Substitutions in a minibinder against a probable phenolic acid decarboxylase

The target was the probable phenolic acid decarboxylase of Vibrio cholerae serotype O1.

Target sequence: MRFERNDLSGFLGKSFIYNYDQGWRYELYVKNATTIDYRVHSGIVGGRWVKDQTVHISRVGAAIYRVSWAEPTGTSVALTLNLEDYVVHGAIYFPRWIVDEPEKIACYQNDHLPLMEAYRDAGPIYPTHVIDSFATLIYMRDCGLNNEQVINCPPSELAEDYPFCLADKNLLPA

Starting binder sequence: SDDDDGRLRVVLLADRDGRVTDIFVFKKSDDPDDDEENRREYRRFRRRIDRFAERLGLTPRYRR

Backbone model:
């Protein structure tokens, strides 16, 4: 082994923003070893944000991490992030009902978990819609573990120049 | 290596201990409209950082 598989310290507590080749912008915060928060700025389900999503995280290269999860909506996701080359690959398996009416999940999921599960159970799930695409990391920040301030509002409440405005705050004393 | 699509512009921010806290990455693109927007974003961001660096007496470094 050229790296310690159990050493996730290069990944945990970091916030990422990445642009898919299609032009979609996603935001991921790796809150701890089992949990992410995320926020979809644009795309099929733009406006969606989620806290406390349980995930599995694996280190598959010195700077390469995989994050995978299944959502209350029935969506399955696997992301591979290469932090050395600033590349993300996303595989997203949307159930059919989401593709038909994506606005149903373009919300703060945590306030609507029973509804998401009801939609999932009602279906239709098949045929699934698969997104299998590359993205470029455009921003990374070390936010620390279990930081509830990283993702705490919908994308519509962010400043127009987010995340670039954060450079000012990081350079100014509190 | 010589394809503009494969080139990235990277800006690193570090704290007083030299620990990198933020990384901003700007991609070059073959789509002229997308590439123009990315160049404008990079120039605007670089001017923002240059102004802070001048005020603090620092010399920023930029990765091409």

Every structure and binding outcome described here was predicted by computation, and none was measured.

The first variant carried I23V in the binder's second strand and was predicted to be on par with the starting design. Valine keeps the beta-branched shape that suits a strand while shedding one carbon, but neither sequence could be placed reliably on the target. The starting design remained the current lead.

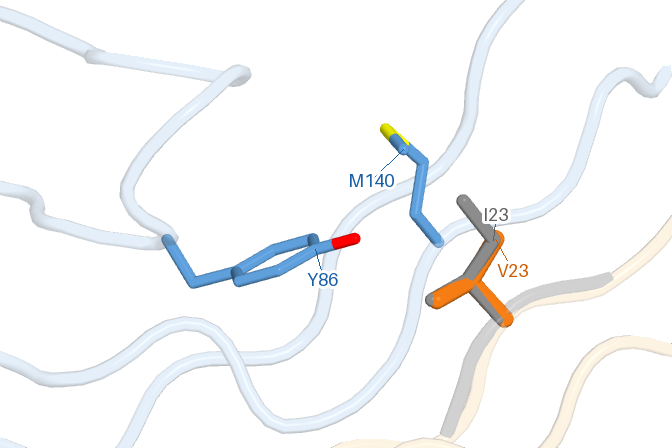
Binder substitution I23V is shown with target Y86 and M140, the old side chain in gray, the new one in orange and target residues in blue. These views use one predicted model apiece and draw its polar contacts as dashes; the discussion ignores those that don't recur across predictions.

The binder was next altered by I23W+F45V+F52W, which loosened its predicted grip. This put tryptophans on the second strand and the helix and removed a ring from helix position 45. With no dependable binding geometry before or after, the loss could not be traced to any contact, and the set was dropped.

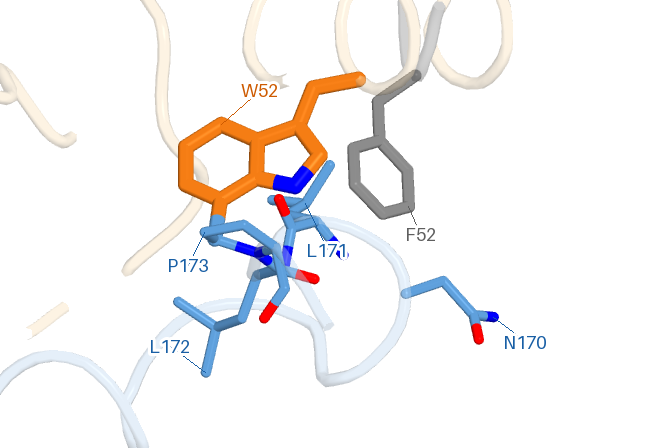
F52W is shown with target N170, L171, L172 and P173, the old binder laid onto the new pose.

Next to the current lead, the L8I+T21V+E54R variant was predicted to bind worse. It rebranched a side chain on the binder's first strand, removed a hydroxyl from the second and reversed a charge on the helix. Its placement stayed uncertain, so contacts offered no explanation, and it was not kept.

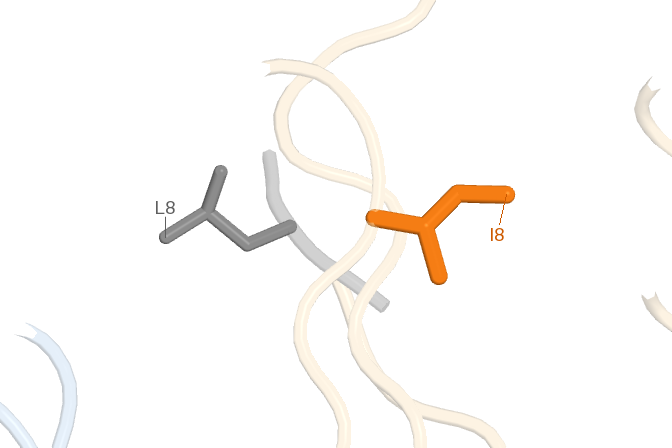
L8I is shown with the old binder laid onto the new pose and no target residue near enough to draw.

R55W in the binder's helix gave an expected affinity about equal to that of the current lead. Trading a flexible, positively charged side chain for a broad aromatic one did not settle the binder onto the target, and the arginine was retained.

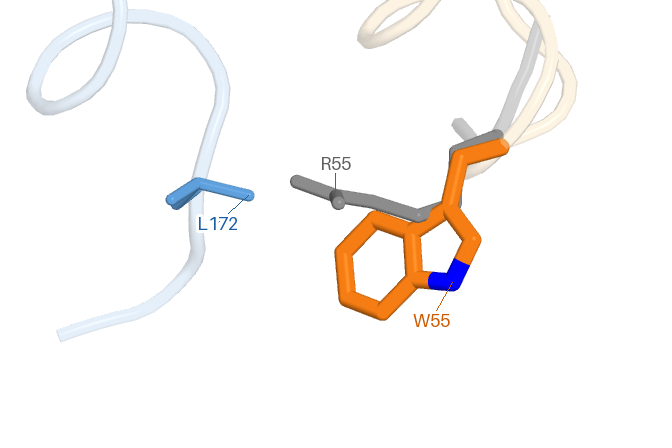
R55W is shown with target L172, the old binder overlaid on the new pose.

Altering the binder by I23W+V25Y+F26V weakened its modelled hold. All three substitutions lay on the second strand, two adding large rings and one removing a ring. The binding geometry was again unresolved, leaving the cause open, and the variant was discarded.

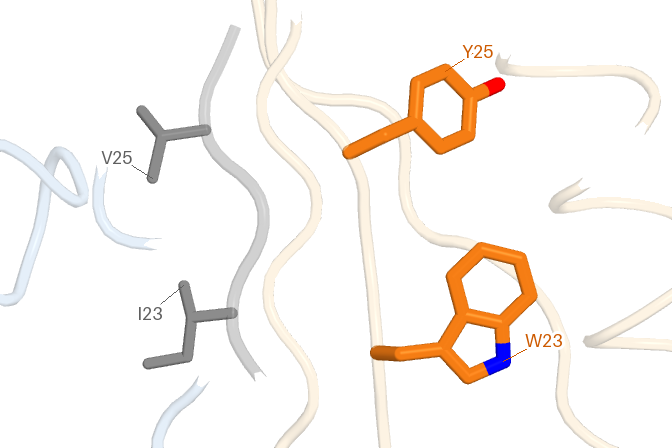
I23W and V25Y are shown with the old binder overlaid on the new pose and no target residue within drawing range.

Compared with the current lead, the R19N+I23F+V25I variant bound less well in the prediction. It removed a positive charge from a binder loop and enlarged two hydrophobic side chains on the second strand. There were no trustworthy contacts to interpret, and the starting sequence stayed in place.

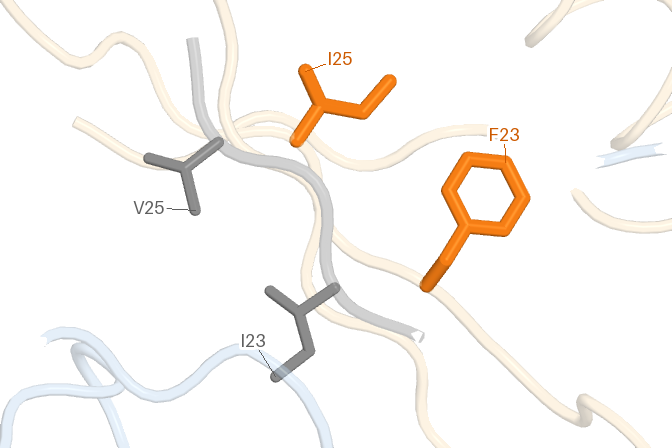
I23F and V25I are shown with the old binder superposed on the new pose and no target residue close enough to include.

With I49L in its helix, the binder was predicted to be roughly level with the current lead. This variant could be placed on the target, but the leucine only grazed target A167 and L171. Such glancing contact probably buried little hydrophobic surface, and the substitution was not carried forward.

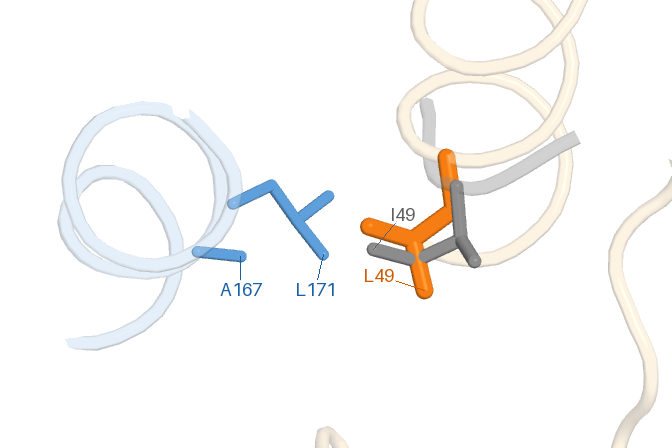
I49L is shown with target A167 and L171.

The binder was then changed by L8I+I23V+K27R, and its predicted grip stayed about as it was. These strand substitutions were all conservative, keeping two side chains aliphatic and one positive. No reliable binding arrangement emerged, and the current lead was unchanged.

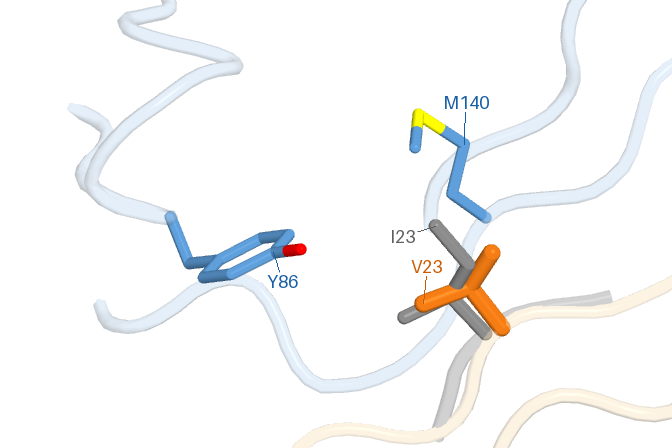
I23V is shown with target Y86 and M140.

Set against the current lead, the A14F+R16E+K28F variant was predicted to bind better, and it became the new lead. The binder now took up a defined position on the target, yet its F14 on the first strand, E16 in a loop and F28 on the second strand made no consistent contact with it. Their own contacts therefore did not explain the gain. An indirect effect through the binder's fold or its more negative charge was possible, but no single substitution could be credited.

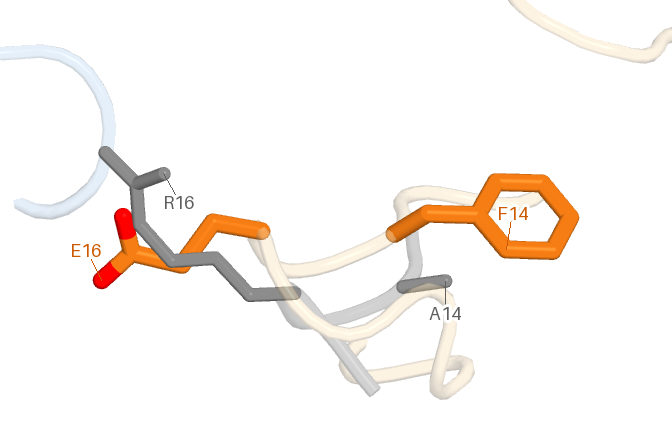
R16E and A14F are shown, with no target residue near enough to draw.

Adding T21K+V25I+E41W gave a poorer predicted binder than the current lead. On the second strand, binder T21 had only brushed target M140, R141 and D142, whereas K21 hydrogen-bonded to the backbone of D142. Binder I25 kept the valine's packing against target Y86 and I138 and its backbone hydrogen bond to I138, and also reached L137. On the helix, binder W41 lay against target F164, as the glutamate had, and added D161, while binder D22 gained contact with target N170.

These additions did not account for the decline, a reminder that a longer list of contacts need not mean a better interface. The set was rejected.

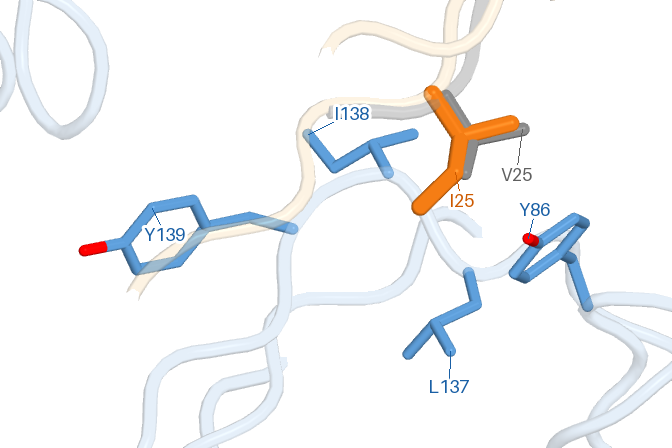
V25I is shown with target Y86, L137, I138 and Y139.

The binder was altered by I49T, and its computed hold slackened. The isoleucine on the helix had made no lasting target contact, and the threonine merely skimmed target A167. Elsewhere, binder R48 lost its salt bridge to target D168 and binder F52 left target L171, although binder R55 gained contact with target N170. A polar side chain with low helix propensity may have disturbed how the helix presented its neighbors. Isoleucine was kept.

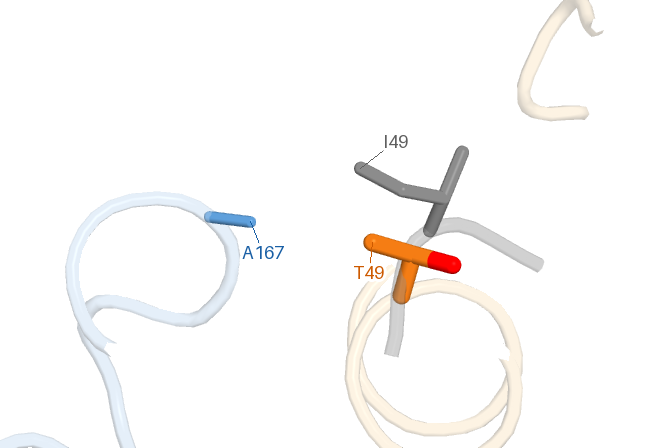
I49T is shown with target A167.

Beside the current lead, the T21W+D22W+R48Y variant was predicted to bind far worse. In the lead, binder D22 hydrogen-bonded to target Y139 and rested against Y139 and R141, binder T21 lightly touched the same target strand, and binder R48 formed salt bridges with target D161 and D168. With bulky aromatics at all three positions, the binder no longer had a reliable placement. Crowding or lost polar interactions could have been responsible, but the effects could not be separated, and none of the three was kept.

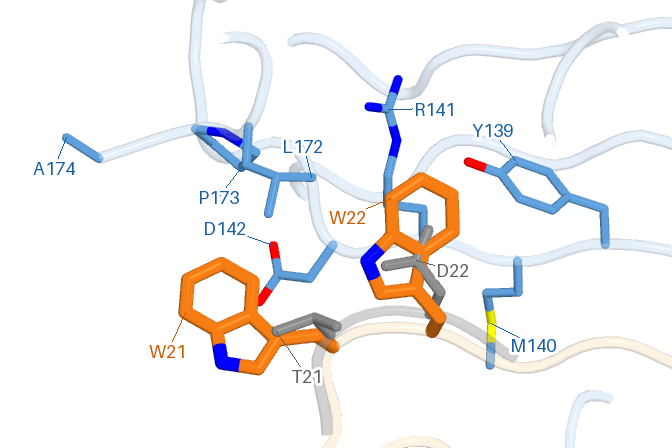
D22W and T21W are shown with target Y139 to D142 and L172 to A174.

F24W+R48H+R55F made for a much poorer predicted binder than the current lead. Binder F24, on the second strand, had nestled between target Y139 on a strand and P163, F164 and A167 in a helical segment. From the binder's helix, R48 had paired with target D161 and D168, and R55 had leaned on target L171. The variant lost its defined position and was discarded. Tryptophan may have been too large for the space at position 24, though the simultaneous loss of two arginines left that uncertain.

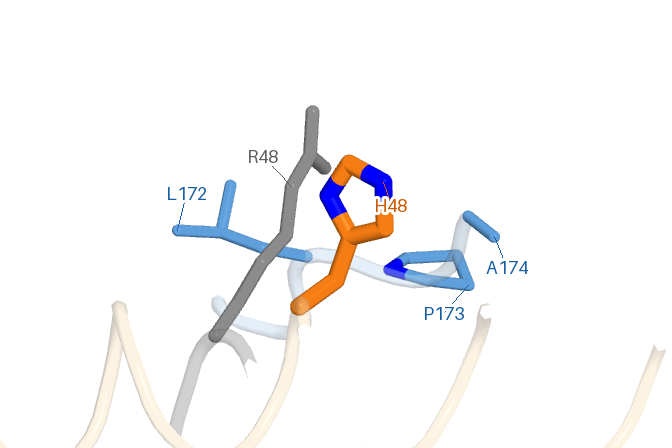
R48H is shown with target L172, P173 and A174, the old binder laid onto the new pose.

The binder was altered by D22Y alone, which greatly tightened its predicted grip. Like the aspartate, the tyrosine on the second strand lay against target Y139 and R141, but its hydrogen bond went to R141 instead of Y139. A tyrosine offers a flat surface to both an aromatic ring and an arginine while still carrying a polar tip, which plausibly suited this pair.

The binder also shifted on the target. Its I23, V25 and I49 gained packing against target Y86, L137 and F164 respectively, while its F45 left F164 and its R48 lost the salt bridges to target D161 and D168. Those bridges were evidently dispensable in the new arrangement. This variant became the current lead.

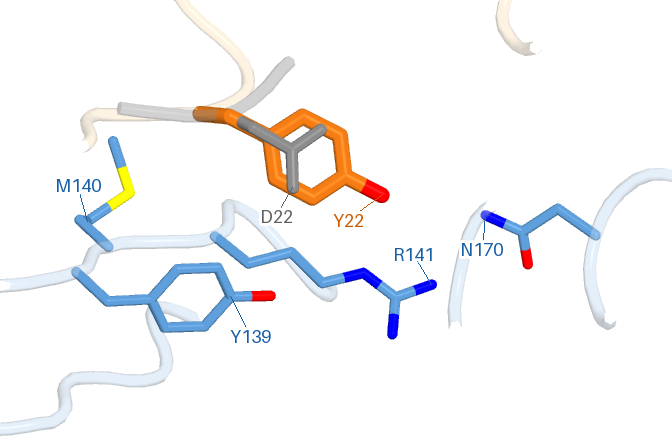
D22Y is shown with target Y139, M140, R141 and N170.

Relative to the current lead, the V20I+F24Y+L56N variant was expected to bind about equally well. Binder loop position 20 still only grazed target M140 and D142, and binder Y24 kept the phenylalanine's contacts with target Y139 and F164. On the helix, binder L56 had packed against target A167, whereas N56 just brushed N170.

Binder F52 lost target F164 and L166, and binder R55 lost A167, but binder L8, F45 and R48 gained target T136, F164 and D161 respectively. The gains and losses may have cancelled, and the current lead was retained.

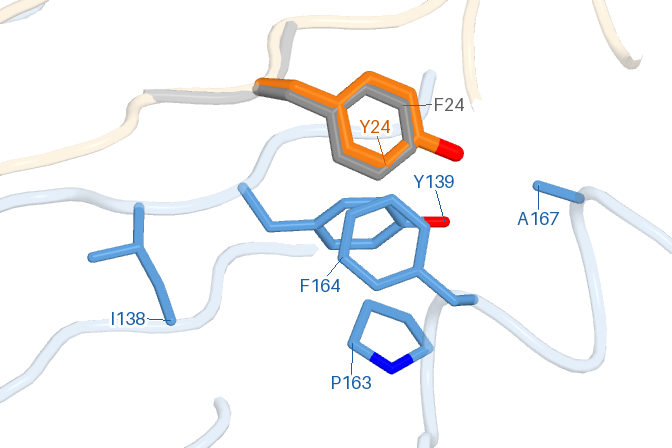
F24Y is shown with target I138, Y139, P163, F164 and A167.

I49V in the helix yielded a better predicted binder than the current lead and was carried forward. Valine packed against target F164 just as isoleucine had, and binder K27 gained a salt bridge with target D21. The smaller side chain may have allowed a slightly closer fit. Leucine had made little difference here, and threonine, similar to valine in shape, had done worse. This suggested a preference for a small nonpolar residue, although those variants were made on earlier leads.

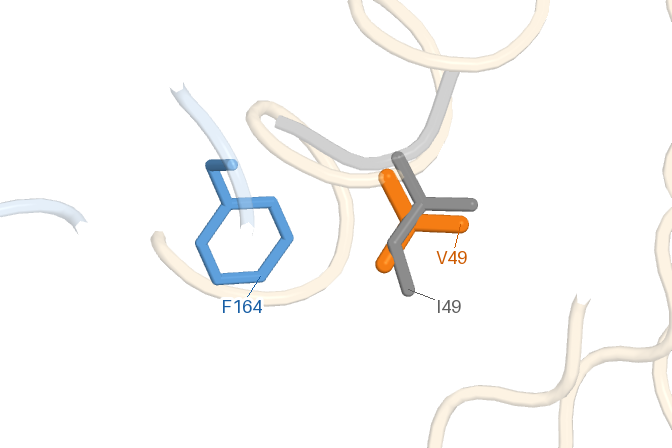
I49V is shown with target F164.

Changing the binder by F24V sharply loosened its modelled grip. The phenylalanine on the second strand had spanned target Y139 and F164, but valine reached only F164. The helix contacts changed too: binder F52 lost target L166 and A167, and binder R55 moved from A167 to L166. A new salt bridge from binder R19 to target D142 and a backbone hydrogen bond between binder L56 and target K169 did not compensate. The ring probably helped seat the binder against the target's strand and helix at once, and it was retained.

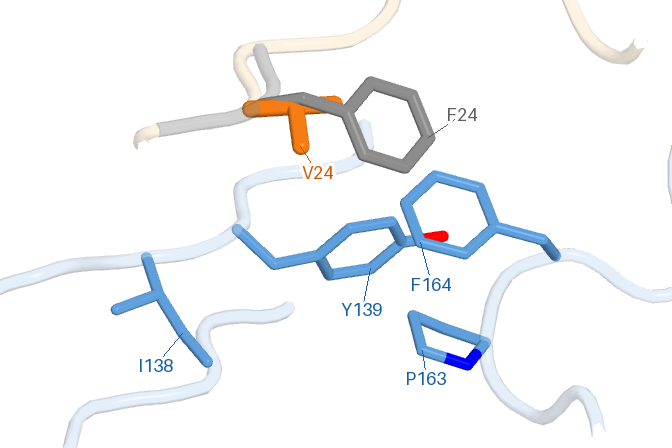
F24V is shown with target I138, Y139, P163 and F164.

The best design overall carried A14F+R16E+D22Y+K28F+I49V. It was predicted to bind far better than the starting design, with a confidently modelled interface.

Final binder sequence: SDDDDGRLRVVLLFDEDGRVTYIFVFKFSDDPDDDEENRREYRRFRRRVDRFAERLGLTPRYRR

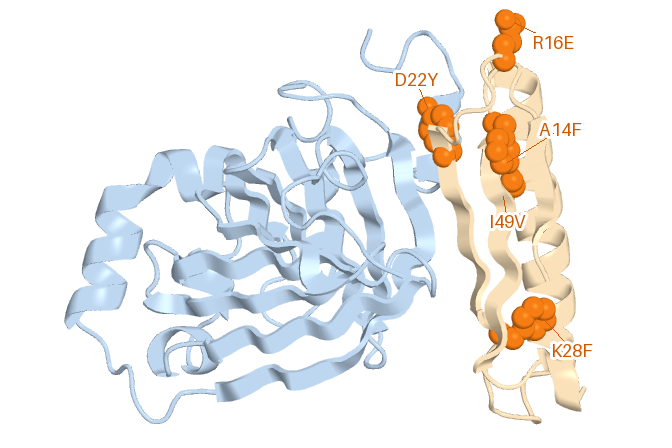
The whole final complex is shown with the target in pale blue, the binder in pale orange and the side chains that differ from the start as orange spheres.

The predictions favored a binder whose second strand ran along the target strand from T136 to D142, with backbone hydrogen bonds from binder T21, I23 and V25 to target D142, M140 and I138 respectively. Aliphatic side chains at binder positions 10, 23 and 25 gathered around target Y86, which also hydrogen-bonded to binder R63, while binder K27 paired with target D21. The clearest preferences were for two aromatic residues on the binder: tyrosine at 22, against target Y139 and R141, and phenylalanine at 24, bridging target Y139 and F164. Tyrosine also appeared tolerable at 24.

On the binder's helix, the predictions favored a largely hydrophobic face. A compact valine at 49 joined R48 and F52 around target F164, while binder F52, R55 and L56 together covered target L166, A167 and L172. The binder's F14, E16 and F28 were favored as a group despite lacking steady target contacts.

The predictions disfavored shrinking binder position 24 to valine or placing polar threonine at 49. Every combination that introduced tryptophan also fared worse, though tryptophan was never isolated as the cause. Preserving the salt bridges of binder R48 appeared to matter less than fitting the two aromatic residues and the surrounding nonpolar side chains to the target.